Client: What is the target, and where does the binder sit?

Consultant: It is a cytochrome c oxidase assembly factor 7 homolog from Psyllidae, possibly a single domain. The site spans several helices and mixes hydrophobic patches with charged side chains. All structures and binding effects here are computed, not measured in a laboratory.

Client: The target sequence is: MLATSPLIINLIVVKFSVTLKRQAVPNPEMNSGDEKETKEYIKNLGIEYRFGCYSEKNPEACHLLGDYLDAIQKDMEKAMKVYKANCDDAAYPRSCFQYGRLLMRDKNITEQEKLDVAPSYFEKGCEGNHPESCVMNGIGQLIKAAGNQDTTLYAKER

The starting design, a two-helix minibinder of 63 residues, is: MSNKEIVKIYKKIRRDTLLPIRKDEIIDNIIEDAKKKGKSEKAKEGVLKFVEEKLEELEEEEE

Computed backbone of the complex, before any changes:
């Protein structure tokens, strides 16, 4: 039933979309009352996170502010600043991870610069028992070991 | 291995393995917060759809 052919998938999607329109059921996303409540809730989250981070100095709120800036407002630069500060000042593990992740995506720095900095943030996150940080830290150790294996083998034979 | 190849490894592991975990965590946190604040089921559905859309856009930007 779920066709593997791109043509069949396109036909199913188009017919499904047309059928939904012709059923004449109000789309919940088009209800101005519900949309207004959703937008206000999302806006208030941002206000709450900013207050918790900047006024209350709560590391969890700072992390949530970073996520809000990154995922909701699409402000990568501000998110990076918030995550970095929260990692550097509070050692908040999830913030350490997110900073390292965003460094890997930063178009304004070279690959060498990324690799000079980001792995230490993954290590910090892992030291704080953040599992995703530990995955990335482990990858970094494996890459280092692969390079050092060539060097270590040479040194052992001396 | 070149630095470019190493950076690609980090990006690939995050995208293929860790991105779904983050999306679930963000969604769960926001929906739980909405529950605590007494939002209606329709409002929670609207919030979920909004957040899911933003996370889909974010995933596209990671290309």
């Amino acid at each position: 039933m779920l066709a593997t052919s791109p043509l069949i998938i396109n036909l199913i999607v188009v017919k499904f979309s047309v059928t939904l329109k012709r059923q004449a059921v109000p789309n919940p996303e088009m209800n101005s009352g519900d949309e207004k409540e959703t937008k206000e809730y999302i806006k208030n989250l941002g206000i709450e996170y900013r207050f918790g981070c900047y006024s209350e100095k709560n590391p969890e709120a700072c992390h949530l502010l970073g996520d809000y800036l990154d995922a909701i407002q699409k402000d990568m630069e501000k998110a990076m600043k918030v995550y970095k500060a929260n990692c550097d000042d509070a050692a908040y593990p999830r913030s350490c991870f997110q900073y390292g992740r965003l460094l890997m995506r930063d178009k304004n720095i070279t690959e060498q610069e990324k690799l000079d900095v980001a792995p230490s943030y993954f290590e910090k996150g892992c030291e704080g028992n953040h599992p995703e940080s530990c995955v990335m830290n482990g990858i970094g150790q494996l890459i280092k070991a692969a390079g050092n294996q060539d060097t270590t083998l040479y040194a052992k034979e001396r | 291995m070149s630095n470019k190849e190493i950076v690609k490894i980090y990006k690939k592991i995050r995208r293929d393995t860790l991105l779904p975990i983050r999306k679930d965590e963000i969604i769960d946190n926001i929906i739980e917060d909405a529950k605590k604040k007494g939002k209606s089921e329709k409002a929670k559905e609207g919030v979920l759809k909004f957040v899911e859309e933003k996370l889909e856009e974010l995933e596209e930007e990671e290309e």

What does the variant K42E/K49R do?

Consultant: Binder Lys42 forms a salt bridge with target Asp34, while binder Lys49 has no steady contact. The pair is expected to make little difference, so the parent sequence stays. Glu42 loses the bridge and Arg49 reaches target Pro28. Either the bridge matters little or the changes offset each other.

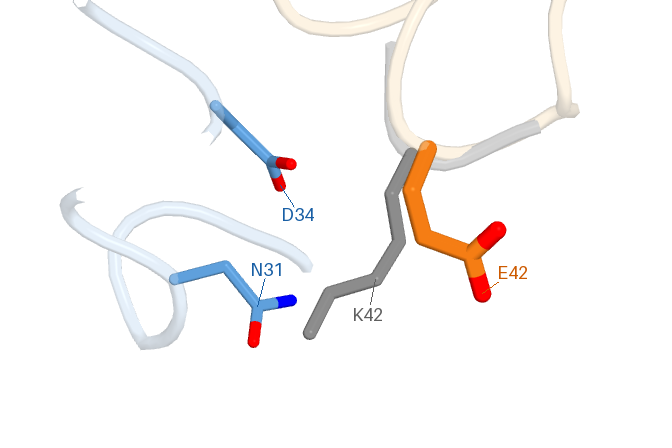
K42E near target Asn31 and Asp34, with the old side chain gray, the new one orange and target residues blue. Only one of the repeated predictions is pictured each time, with dashes for its possible hydrogen bonds; some don't hold up in repeat predictions, and the text doesn't count them.

Client: What about N29Y/K39S?

Consultant: Binder Asn29 grazes target Tyr49 and Leu64, and binder Lys39 rests on target Tyr41. This variant is expected to hurt binding badly. Tyr29 settles against Tyr49 and Leu64, but Ser39 hardly reaches Tyr41, and binder Ile30 loses its backbone hydrogen bond there. Weaker support for Tyr41 may be responsible, though neither replacement is isolated.

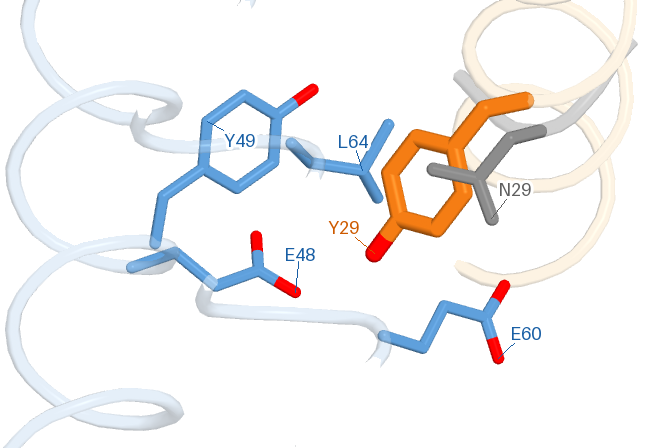
N29Y with target Glu48, Tyr49, Glu60 and Leu64.

Client: And I26V?

Consultant: Binder Ile26 lies against target Asp67. Valine is expected to hurt greatly, leaving no reliable placement for the binder. One modest contact does not explain so large an effect.

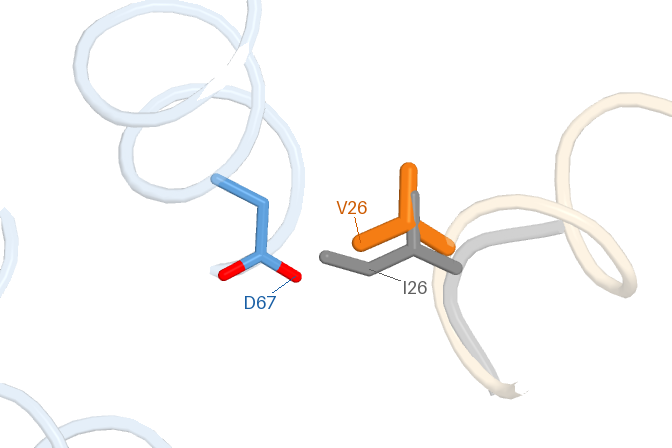
I26V overlaid on the parent pose, beside target Asp67.

Client: How does A34R fare?

Consultant: Binder Ala34 nestles against target Tyr41 and hydrogen-bonds to it through the backbone. Arginine is expected to hurt severely. It reaches target Leu45 and forms a salt bridge with Glu48, but the binder sits differently. A long side chain probably cannot preserve the close fit against Tyr41.

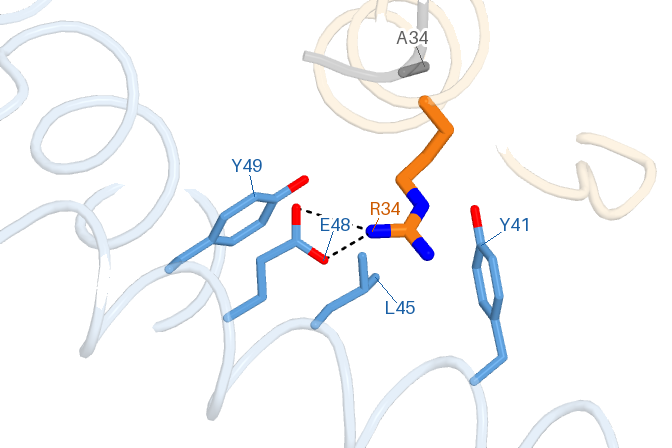
A34R with target Tyr41, Leu45, Glu48 and Tyr49.

Client: What happens with I6W?

Consultant: Binder Ile6 contacts target Leu115 and Ile143. This replacement is expected to hurt, plainly though not drastically. Tryptophan keeps both partners, but binder Asn3, Val7 and Tyr10 lose packing against target Glu111, Lys114 and Leu115, respectively. The bulky ring may displace its neighbors.

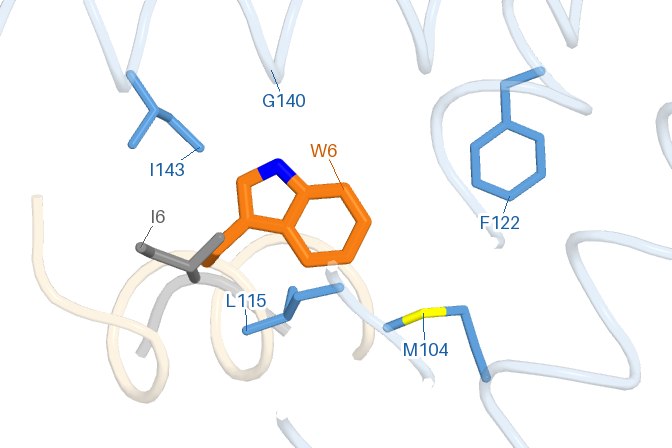
I6W among target Met104, Leu115, Phe122, Gly140 and Ile143.

Client: What about K39N?

Consultant: Lys39, in the binder's loop, leans on target Tyr41. Asparagine is expected to hurt a great deal, and the complex has no dependable pose. Like serine, it may be too short and polar to cover the ring as lysine's carbon chain does.

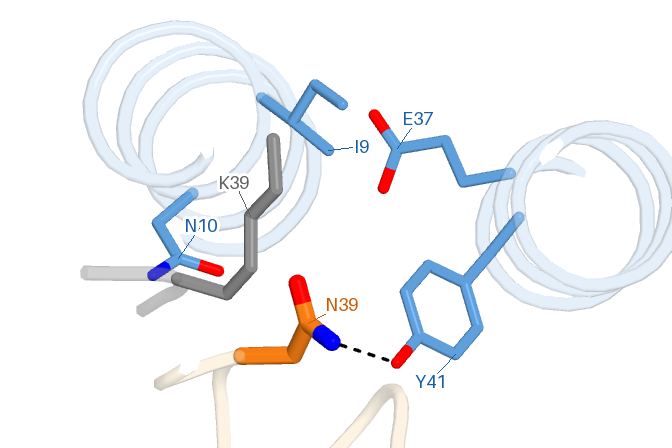
K39N with target Ile9, Asn10, Glu37 and Tyr41.

Client: And F50M?

Consultant: Binder Phe50 presses against target Ile42 and Ile72. Methionine is expected to hurt heavily. It only skims target Thr38, Lys39 and Ile42, and the distant binder Lys11 loses its hold on target Met104. A flexible chain apparently fills this hydrophobic spot less well than a broad, rigid ring.

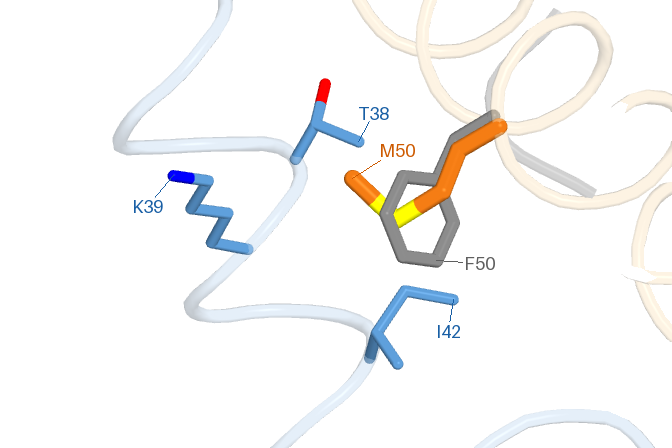
F50M near target Thr38, Lys39 and Ile42, with the old binder overlaid on the new pose.

Client: How about L18M/K37L?

Consultant: Binder Leu18 sits against target Phe97, Glu132 and Met136, and binder Lys37 forms a salt bridge with target Glu48. Together the replacements are expected to hurt sharply, with no trustworthy pose. Altered packing, the missing charge or both could be the cause.

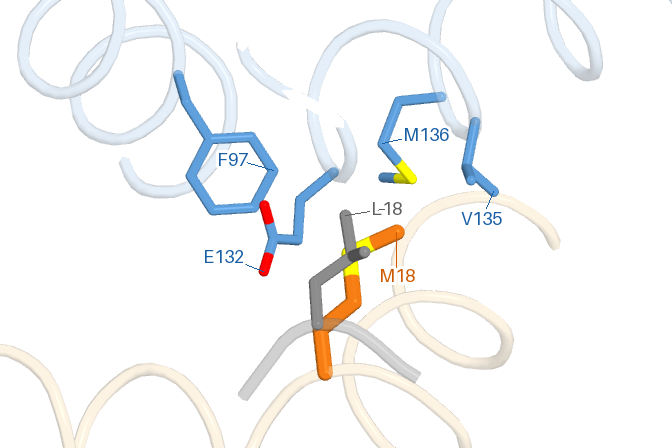
L18M with target Phe97, Glu132, Val135 and Met136.

Client: What does K37P/K54H do?

Consultant: Binder Lys37 pairs with target Glu48. Binder Lys54 contacts target Ile72 and Lys74, with a backbone hydrogen bond to the latter. The variant is expected to hurt badly, and its placement is uncertain. Proline removes the charge and may distort the helix, but histidine could also contribute.

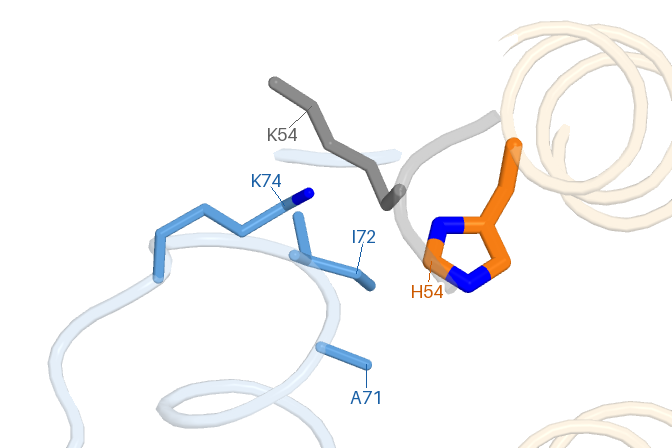
K54H beside target Ala71, Ile72 and Lys74.

Client: And I21N?

Consultant: Binder Ile21 rests against target Glu132. Asparagine is expected to hurt greatly. It scarcely meets Glu132, and binder Glu57 loses its salt bridge with target Lys74. Isoleucine probably supplies useful nonpolar contact with the glutamate's carbon chain.

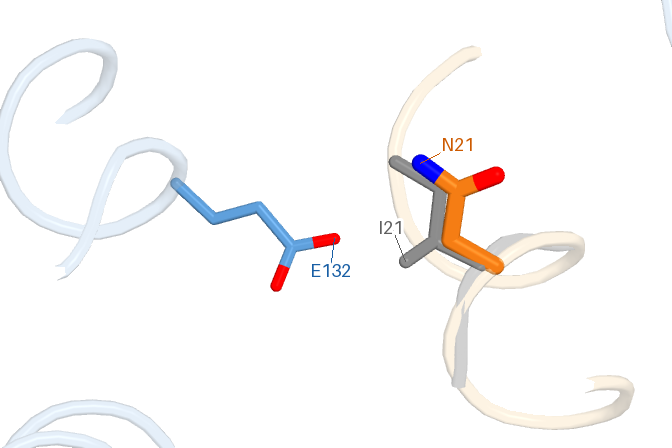
I21N near target Glu132, with the old binder overlaid on the new pose.

Client: What about K37F?

Consultant: This changes only binder Lys37, the partner of target Glu48. It is expected to hurt severely, again without a reliable pose. All three variants removing this lysine behave alike, which suggests that its positive charge matters.

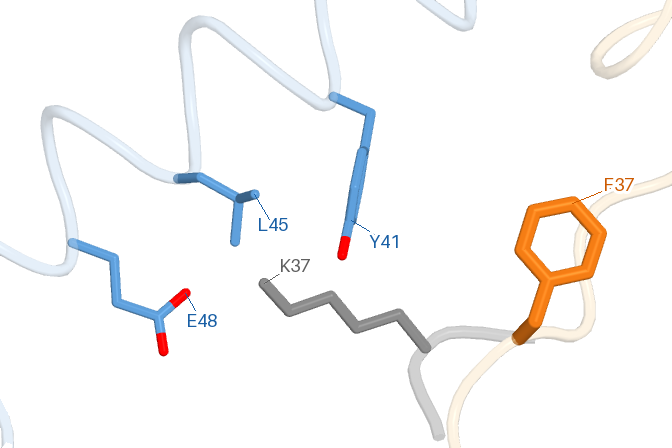
K37F overlaid on the parent pose, near target Tyr41, Leu45 and Glu48.

Client: How does K4L/A34K fare?

Consultant: Binder Lys4 just brushes target Glu111, while binder Ala34 fits against target Tyr41. The combination is expected to hurt heavily, and no convincing pose emerges. Lysine may crowd position 34, as arginine seems to, although Leu4 could share the blame.

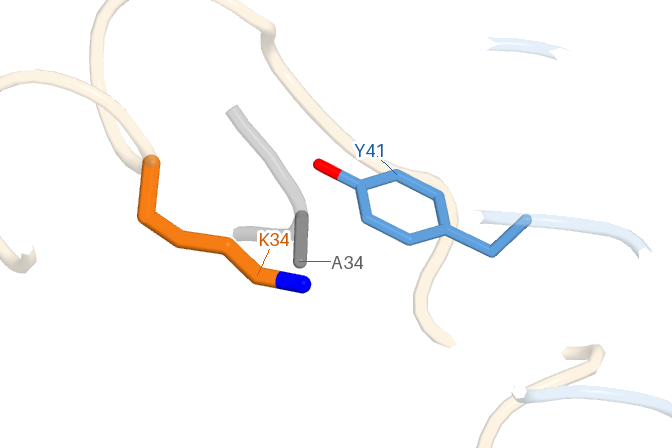
A34K overlaid on the parent pose, beside target Tyr41.

Client: And R22Y/K39Y?

Consultant: Binder Arg22 forms salt bridges with target Asp67 and Asp70, hydrogen-bonds to Tyr83 and contacts Gln98, but lies near the like-charged Arg101. Binder Lys39 leans on target Tyr41. This variant is expected to help clearly and becomes the parent sequence.

Tyr22 hydrogen-bonds to Asp70 and keeps the Gln98 contact, Tyr39 lies against Tyr41, and binder Asn29 gains a hydrogen bond to target Tyr49. Relief of repulsion near Arg101 may outweigh the lost bridges, and a ring may suit Tyr41, but neither replacement can be credited alone.

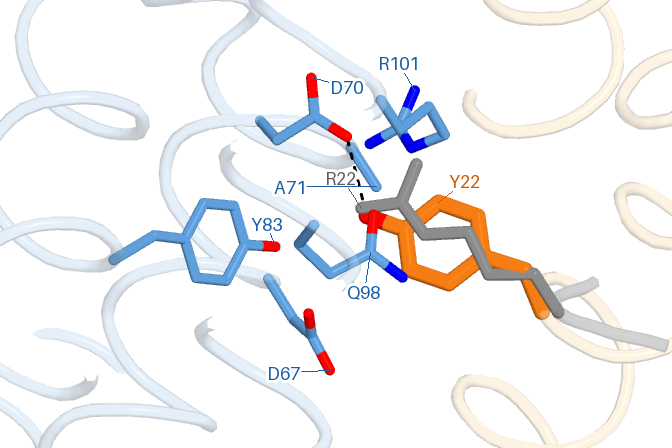
R22Y among target Asp67, Asp70, Ala71, Tyr83, Gln98 and Arg101.

Client: What does I6L/N29F do to that parent?

Consultant: Binder Ile6 contacts target Leu115 and Ile143, and binder Asn29 now bonds to target Tyr49. The pair is expected to hurt badly. Leu6 keeps only Ile143, Phe29 trades the hydrogen bond for contact with target Leu64, and binder Val7 loses target Met104 and Lys114. Position 6 may need isoleucine's particular shape, but the two effects cannot be separated.

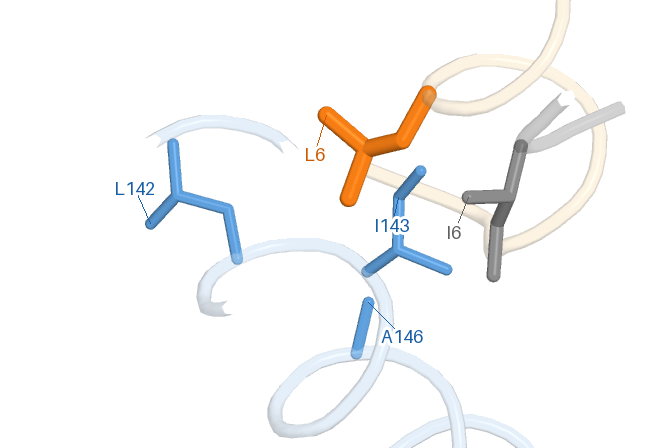
I6L near target Leu142, Ile143 and Ala146, with the old binder overlaid on the new pose.

Client: What about K4N?

Consultant: Binder Lys4 makes only glancing contact with target Glu111. Asparagine is expected to hurt appreciably. Its own contact is just as faint, but binder Asn3, Val7 and Lys11 each lose some packing. Asparagine's weaker tendency to form a helix might explain this, as the direct contact does not.

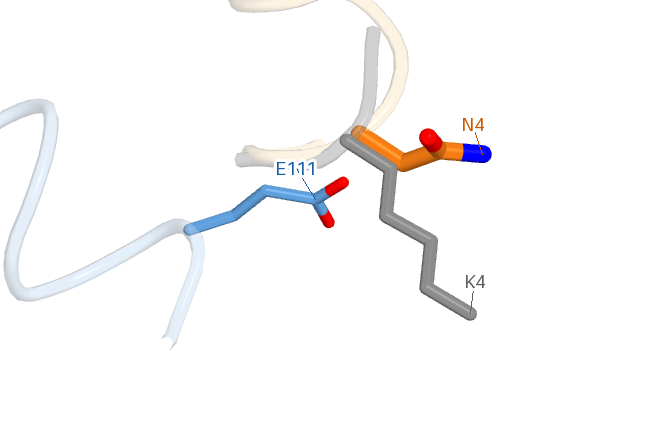
K4N beside target Glu111.

Client: And R14Y?

Consultant: Binder Arg14 lies against target Arg101, bringing two positive charges together. Tyrosine is expected to help clearly, and this variant becomes the parent sequence. Tyr14 packs against target Phe97, Arg101 and Met136 and hydrogen-bonds to Arg101. Binder Tyr22 also gains contact with target Asp67 and a hydrogen bond to Tyr83. The likely benefit is that aromatic packing and a polar bond replace repulsion.

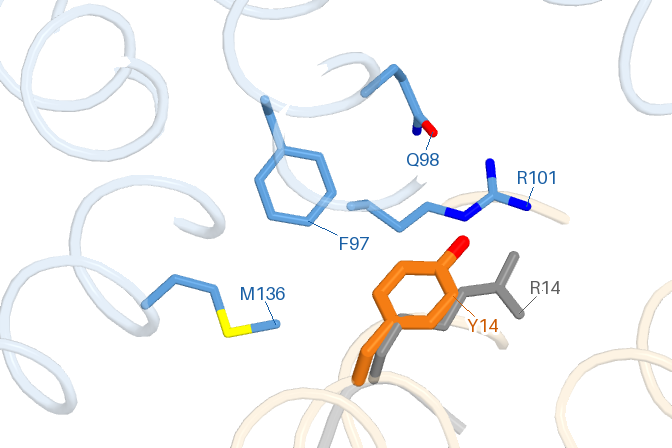
R14Y with target Phe97, Gln98, Arg101 and Met136.

Client: Which design is best overall?

Consultant: The one carrying R14Y/R22Y/K39Y, which is predicted to bind far better than the start, with a confidently modelled interface. Its sequence is: MSNKEIVKIYKKIYRDTLLPIYKDEIIDNIIEDAKKKGYSEKAKEGVLKFVEEKLEELEEEEE

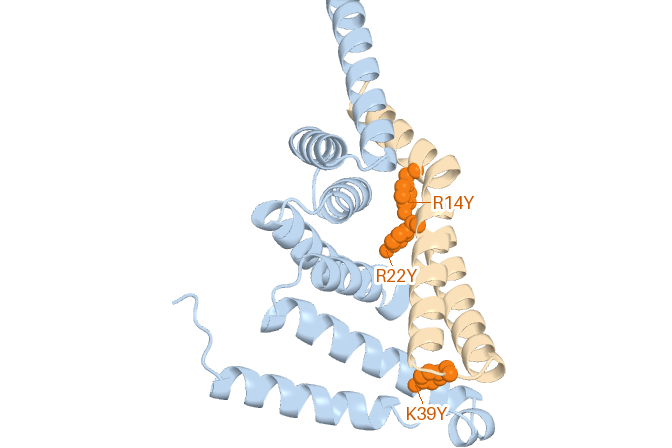
The final complex, with the target pale blue, the binder pale orange and side chains that differ from the start as orange spheres.

Client: So what does this target want from a binder?

Consultant: The predictions favor a hydrophobic face on the first helix, where binder Ile6, Val7, Tyr10 and Leu18 cover target Phe97, Met104, Leu115, Phe122, Met136 and Ile143, though positions 7 and 10 are never varied. Near target Arg101 they favor neutral rings that can hydrogen-bond: tyrosine at binder position 14 and, less certainly, at 22.

Around target Tyr41, they favor a small residue at binder position 34 and a long or aromatic one at 39, with Lys37 facing target Glu48. They also favor keeping binder Ile21, Ile26 and Phe50.

They argue against extra bulk at binder positions 6 and 34, shorter side chains at 21, 26 and 39, asparagine at 4, and losing the charge at 37. A salt bridge alone is no guarantee of better predicted binding, since its value seems to depend on the surrounding fit and charges.